# Mutating a minibinder against a bacterial ester cyclase

A loop phenylalanine formed the landmark of this site on a bacterial ester cyclase, with a nonpolar helical patch and a more polar loop nearby. A 92-residue minibinder lay across these features, chiefly through its first helix.

Target sequence: MTDHRQRTQDINDRTYAAWNAHDPDAVAAVFAEDAVVREIGSPIESHGRAAVRARAVALLTAFPDFHLERVELIIDGDRHADRWILTGTHQGELFGIPPTGRRVRIEGATFTRMGPDGLVAEDVHLSDLAGLMAQLSG

Starting binder: MKYMILQFMLAKITATVIANNPDASLDELLEKILEHYKKLLKQFGLEDLYEKIKKKAKKEAKKVKSKEELEKMMREVAKKLVEKYEKEQEKQ

The predicted pose of the binder on its target:
Amino acid sequence: MTDHRQRTQDINDRTYAAWNAHDPDAVAAVFAEDAVVREIGSPIESHGRAAVRARAVALLTAFPDFHLERVELIIDGDRHADRWILTGTHQGELFGIPPTGRRVRIEGATFTRMGPDGLVAEDVHLSDLAGLMAQLSG
Amino acid sequence: MKYMILQFMLAKITATVIANNPDASLDELLEKILEHYKKLLKQFGLEDLYEKIKKKAKKEAKKVKSKEELEKMMREVAKKLVEKYEKEQEKQ
């Protein structure tokens, strides 16, 4: 039990460190090879470590000063949920939106399931998409 | 804002289909992208817009030689046609 909690804590710490180091390979390495990343309200899921990496590249390109703050972490066995704050300045293309120069602050949450290999098997993100679009539209 | 979110979702579909299918041909990628576009636009009651996007995308795809060009082309087609549709709705 204590080994599972520490492993989950370690993987979660690695995730934030990887994002904040702006290292898409390190972000992808946290995930299982066949991981699934879902986002509530999104029409499509990312499947596999390569897709996870591509998503990280897209976000880090759009926000070169991307920062992810962990506000809260709750661990329950092979699952955990964290609440976070994303900040950045929109200086690259973001899924068809040309750079606006606007700074964003987006709160969200992620529900994560760990696989038997100790890597992330599934993420489900809840992000404030409407808030993001409003901040970019100003 | 409704149409900005639609453009964002269409662009996200394109990027994600490409990333999910590293071994697919450009033709296979285009068909998968259009399948997801159809599903999304049908949910919004925008089947006519889907048909216009499909027609334009298939025509423009004949010049596309890379995944990067495919993504850019789909983004441009979707953006232009969604914006045109939005302006037409504002006149009604």

All structures were modelled, and every statement about binding is a prediction drawn from them, not a measurement. A script chose the mutations, applying them to the best design so far, called the reference.

## K to V at position 12, H to W at position 36

The mutant with K to V at position 12 and H to W at position 36 looked like a far worse binder than the starting reference in the prediction. Binder K12 had formed a salt bridge with target E39 and touched F95, while binder H36 had met target I44. The pose now changed, placing V12 against target M133 and L136, and W36 against the loop around target G96. Losing the polar side chain or enlarging the ring may have displaced the binder.

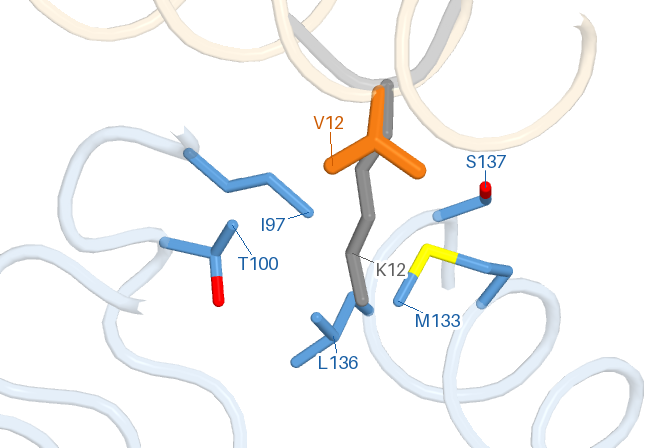
K to V at position 12 near target M133 and L136, with the old binder overlaid on the new pose (old side chain gray, new orange, target residues blue). Throughout, dashed lines are the polar contacts of just the one model drawn; the description keeps to bonds found in a majority of the models.

## M to L at position 4, A to L at position 11

With M to L at position 4 and A to L at position 11, predicted affinity fell far below the reference. Binder L4 kept target M133 but lost I97, and binder L11 reached beyond target F95 to G96. Leucine may have crowded that loop, although the pairing left the cause open.

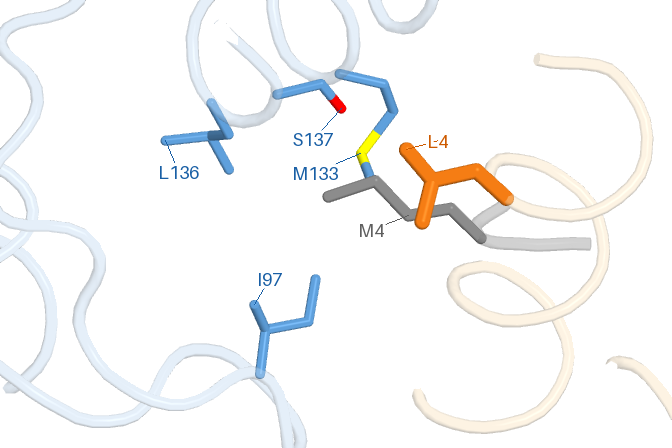
M to L at position 4, with target I97, M133 and L136.

## F to Y at position 8, A to W at position 11

F to Y at position 8 with A to W at position 11 yielded a binder expected to grip less firmly. Binder Y8 retained the phenylalanine's nonpolar partners, target L94, F95, I97, L129 and M133. Binder W11 spread over target E93, F95 and G96, again suggesting that bulk fitted poorly there.

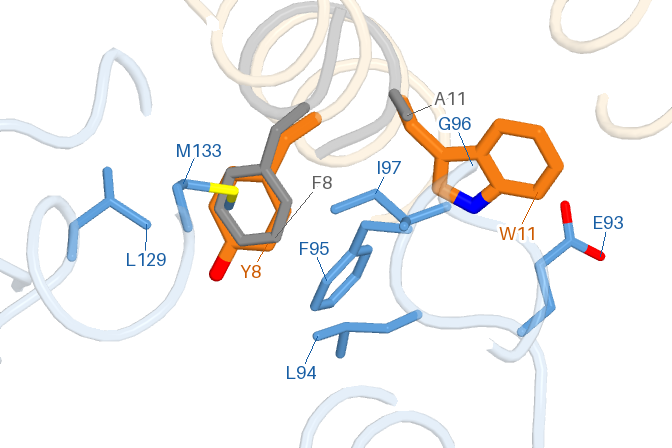
F to Y at position 8 and A to W at position 11, around target F95.

## A to G at position 11

The prediction was that A to G at position 11 strengthened binding, and this mutant became the reference. The alanine methyl group had rested on target F95, which glycine scarcely reached. Removing it plausibly let the helix settle against the loop, consistent with the losses in both mutants carrying larger residues here.

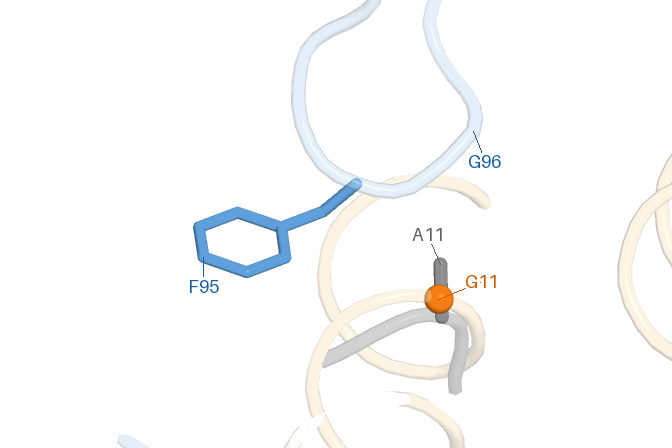
A to G at position 11, beside target F95 and G96.

## A to M at position 19, R to A at position 75

A to M at position 19 and R to A at position 75 sent predicted binding down. Binder M19 extended from target A51 to A54 and R55, but A75, on the binder's fourth helix, gave up the salt bridge to target E93 and most contact with G96. That loss may have outweighed the new packing, or methionine may itself have fitted badly.

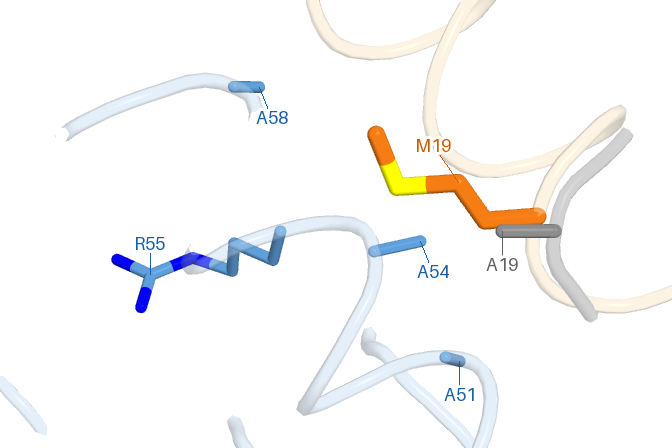
A to M at position 19, with target A51, A54 and R55.

## I to L at position 13, N to E at position 20

Combining I to L at position 13 with N to E at position 20 gave a far worse predicted binder. Binder N20 had hydrogen-bonded to the backbone of target E45 and H47; glutamate, lacking the amide's donor, kept only the H47 bond. Binder residue 13 shifted from target P43 to I44, and binder M9, T16 and A19 lost their former partners, suggesting a disturbance along the helix.

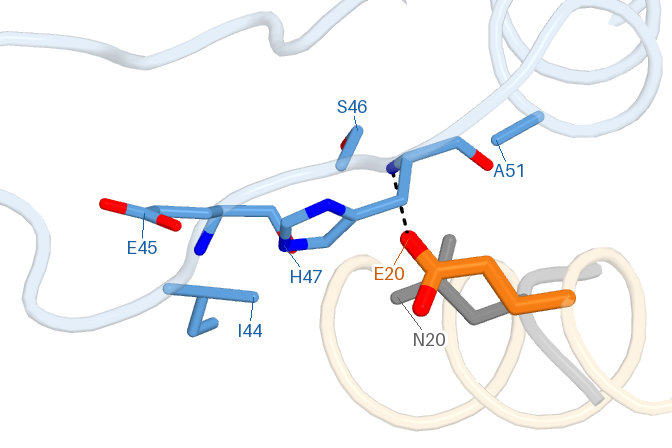
N to E at position 20, with target E45, S46 and H47.

## M to L at position 4, A to Y at position 15

After M to L at position 4 and A to Y at position 15, computed affinity rose, and both were carried forward. Binder A15 had touched only target F95, whereas tyrosine also reached A54 and A58 and hydrogen-bonded to the A54 backbone. Binder K12 gained a hydrogen bond to target S42, while binder residue 4 lost target L136. The tyrosine, spanning loop and helix, seemed the likelier contributor, though this mutant did not isolate it.

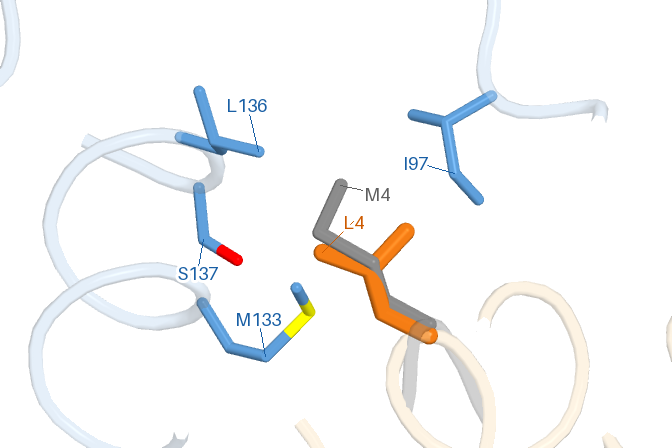
M to L at position 4, with target I97, M133 and L136.

## M to K at position 9, K to R at position 12

M to K at position 9 with K to R at position 12 produced a much weaker predicted grip. In the reference, binder M9 lay on target P43, and binder K12 engaged target E39, S42 and F95. The mutant could not be placed reliably, so no new contacts could explain the loss.

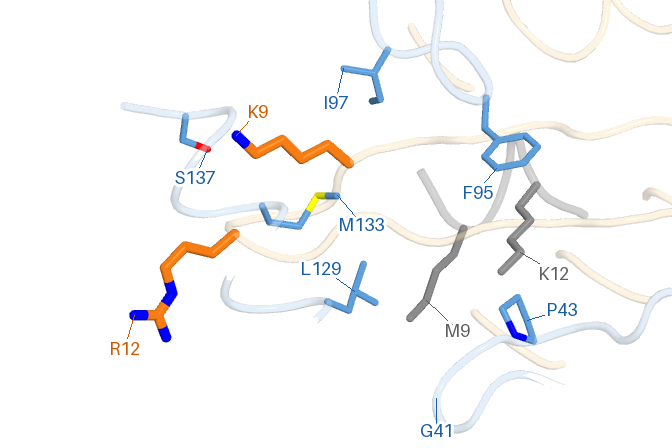
M to K at position 9 and K to R at position 12, overlaid on the earlier pose near target P43 and F95.

## Q to V at position 7

Q to V at position 7 was expected to leave binding about unchanged and was not kept. Glutamine had grazed target F95; valine rested on G96, and binder I5 gained target L129. These small additions apparently counted for little.

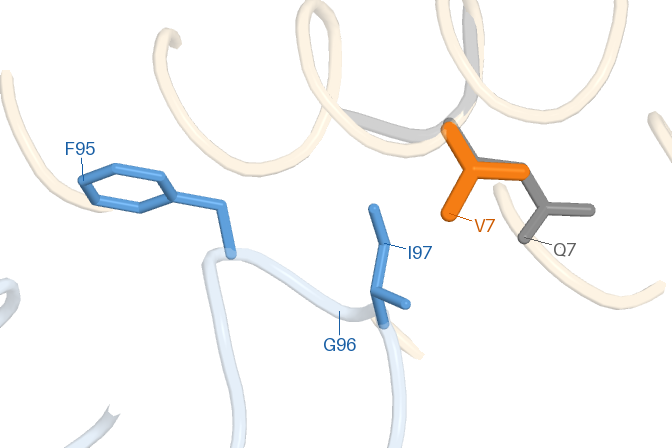
Q to V at position 7, beside target F95, G96 and I97.

## M to L at position 1, R to E at position 75

M to L at position 1 and R to E at position 75 left predicted binding flat, and the reference stood. Binder L1 kept target M133 but lost A134. Binder E75 still touched target G96 but put a negative charge near E93, so the former salt bridge appeared dispensable.

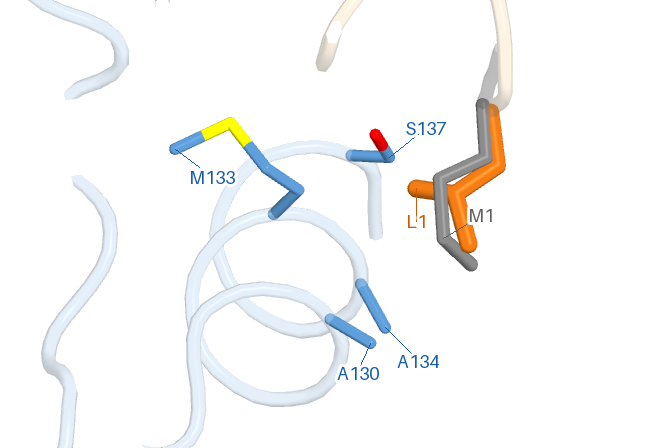
M to L at position 1, with target M133 and A134.

## H to Y at position 36

The mutant with H to Y at position 36 was modelled as neither better nor worse than the reference and was set aside. Both rings reached from the binder's second helix to target I44, and the hydroxyl found no new target partner.

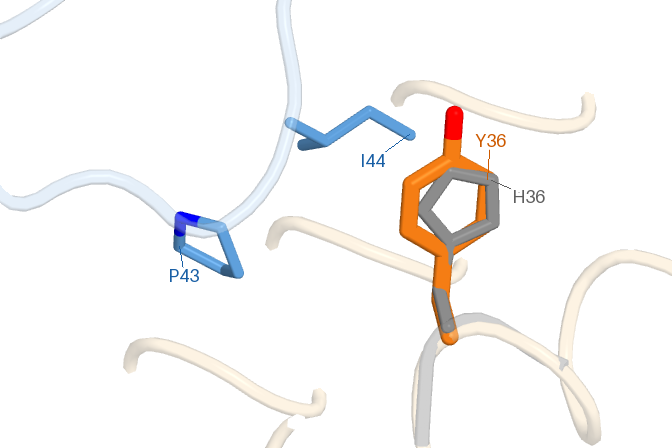
H to Y at position 36, with target P43 and I44.

## Y to L at position 15, V to M at position 17

With Y to L at position 15 and V to M at position 17, predicted affinity was lowered. Leucine kept target A54 and F95 but lost A58 and the backbone hydrogen bond. Binder K12 also lost its bond to target S42 and approached the positive R55. Fuller contact between binder M17 and target I44 apparently did not compensate.

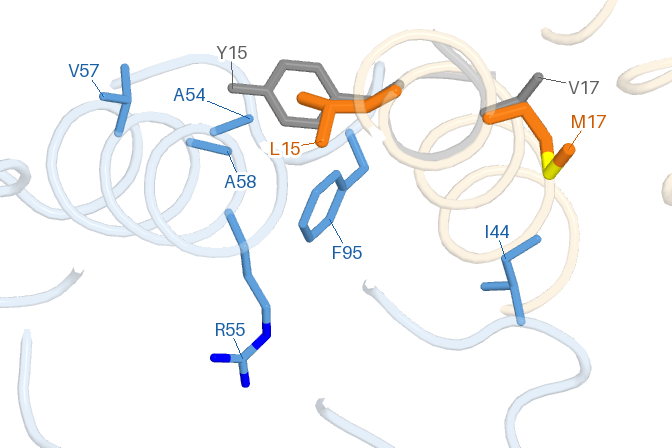
Y to L at position 15 and V to M at position 17, with target I44, A54 and F95.

## I to F at position 5

I to F at position 5 yielded a binder predicted to hold about as firmly, leaving the reference in place. Either side chain lay against target M133, while binder F8 traded target L129 for L132. The ring seemed to redistribute packing without improving it.

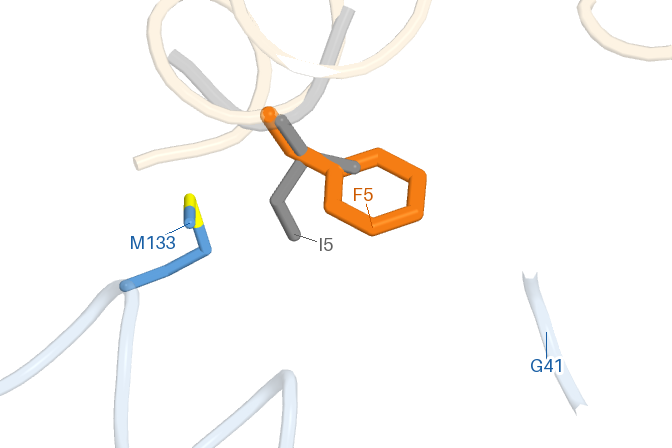
I to F at position 5, with target G41 and M133.

## K to F at position 12

The expectation for K to F at position 12 was weaker binding. Phenylalanine met target I44 and F95 but could form neither the salt bridge to E39 nor the hydrogen bond to S42. Nonpolar contact seemed a poor substitute beside these polar groups.

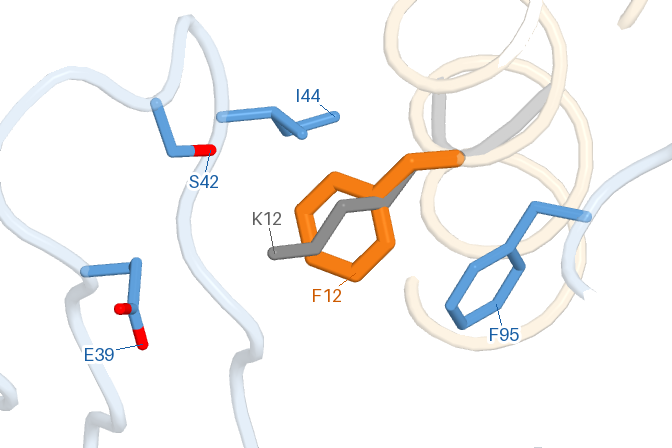
K to F at position 12, with target E39, S42, I44 and F95.

## L to M at position 4

L to M at position 4 left computed binding level, so leucine stayed. Methionine regained target L136 alongside I97 and M133, without evident benefit. This reversal pointed to binder Y15 as the source of the earlier paired gain.

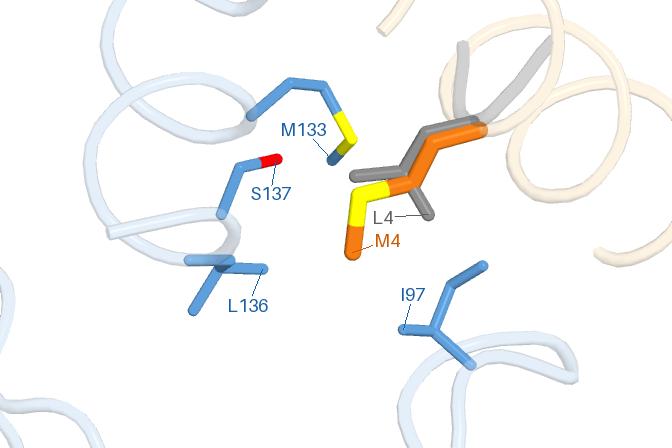
L to M at position 4, with target I97, M133 and L136.

## F to Y at position 8, R to Y at position 75

The mutant with F to Y at position 8 and R to Y at position 75 looked like a better binder in the prediction and became the reference. Binder Y8 kept the same neighbors. Binder Y75 exchanged the salt bridge for packing across target E93, F95 and G96, while binder E71 came near the like-charged E93. Covering the loop with a ring may have helped, but neither mutation was tested alone.

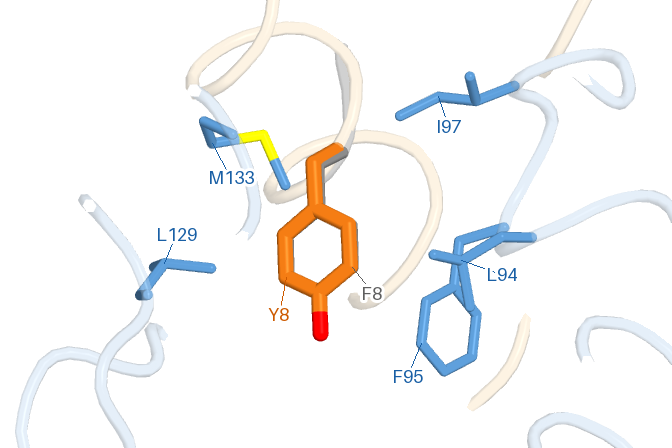
F to Y at position 8, among target L94, F95, I97, L129 and M133.

## K to Q at position 12

With K to Q at position 12, predicted affinity was neither raised nor lowered, and lysine remained. Glutamine lost the salt bridge to target E39 but preserved the S42 hydrogen bond and F95 contact. Set beside the phenylalanine result, this suggested that hydrogen bonding mattered more than charge.

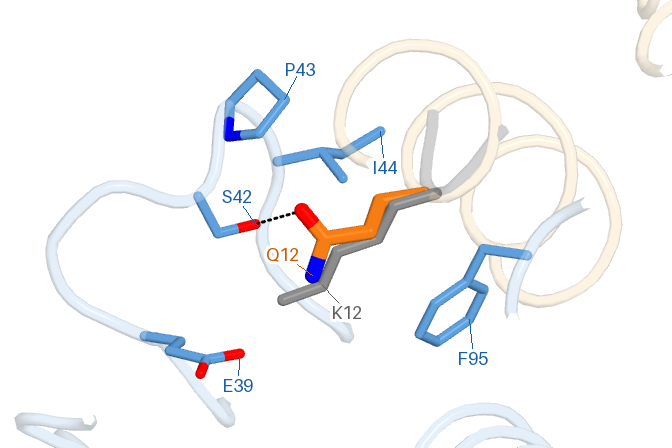
K to Q at position 12, with target E39, S42 and F95.

## K to Q at position 12, K to R at position 79

K to Q at position 12 with K to R at position 79 gave much the same modelled grip and was not adopted. Glutamine again bonded to target S42. Binder K79 had rested on target P98, which arginine only brushed, implying that this contact was minor.

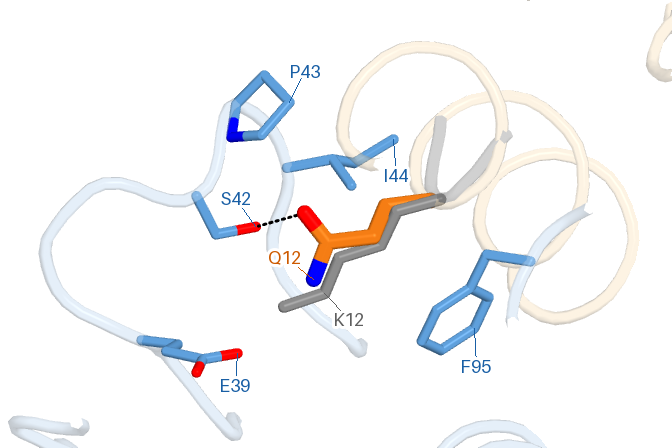
K to Q at position 12 in the double mutant, with target E39, S42 and F95.

## E to L at position 71, K to R at position 79

E to L at position 71 and K to R at position 79 were predicted to leave binding essentially unchanged, and neither was kept. Neither new side chain held a lasting target contact. Removing the like charge near target E93 and losing P98 either mattered little or cancelled out.

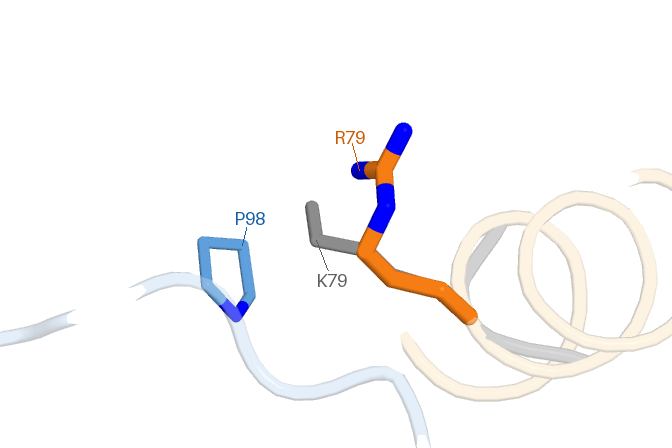
K to R at position 79, with target P98.

## What the target favored

The best design carried L4, Y8, G11, Y15 and Y75. It had a confidently modelled interface and was predicted to bind far better than the start.

Final binder: MKYLILQYMLGKITYTVIANNPDASLDELLEKILEHYKKLLKQFGLEDLYEKIKKKAKKEAKKVKSKEELEKMMYEVAKKLVEKYEKEQEKQ

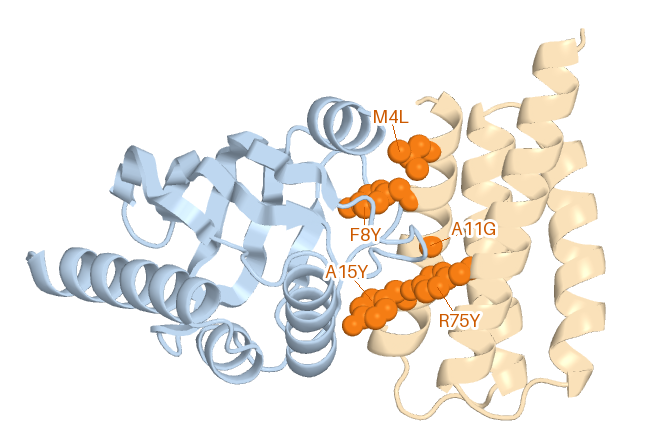
The final complex, with the target pale blue, the binder pale orange and side chains that differ from the start as orange spheres.

The predictions favored a binder that surrounded target F95 while leaving its loop room. On the binder, this meant an aromatic ring at position 8, glycine at 11, and a tyrosine at 15 able to reach the backbone of target A54. Tyrosine at 75 was favored together with tyrosine at 8. Along the polar loop, the preferred designs had lysine or glutamine at 12 to bond with target S42, and retained asparagine at 20 and nonpolar residues at 9 and 13, though those last positions were changed only in pairs.

Leucine and methionine served equally at position 4, and mutations at 1, 5, 7, 36, 71 and 79 brought no predicted gain. The predictions argued against a nonpolar residue at 12 and, on the evidence of double mutants, against bulk at 11 or loss of the hydrogen-bonding groups at 15 and 20.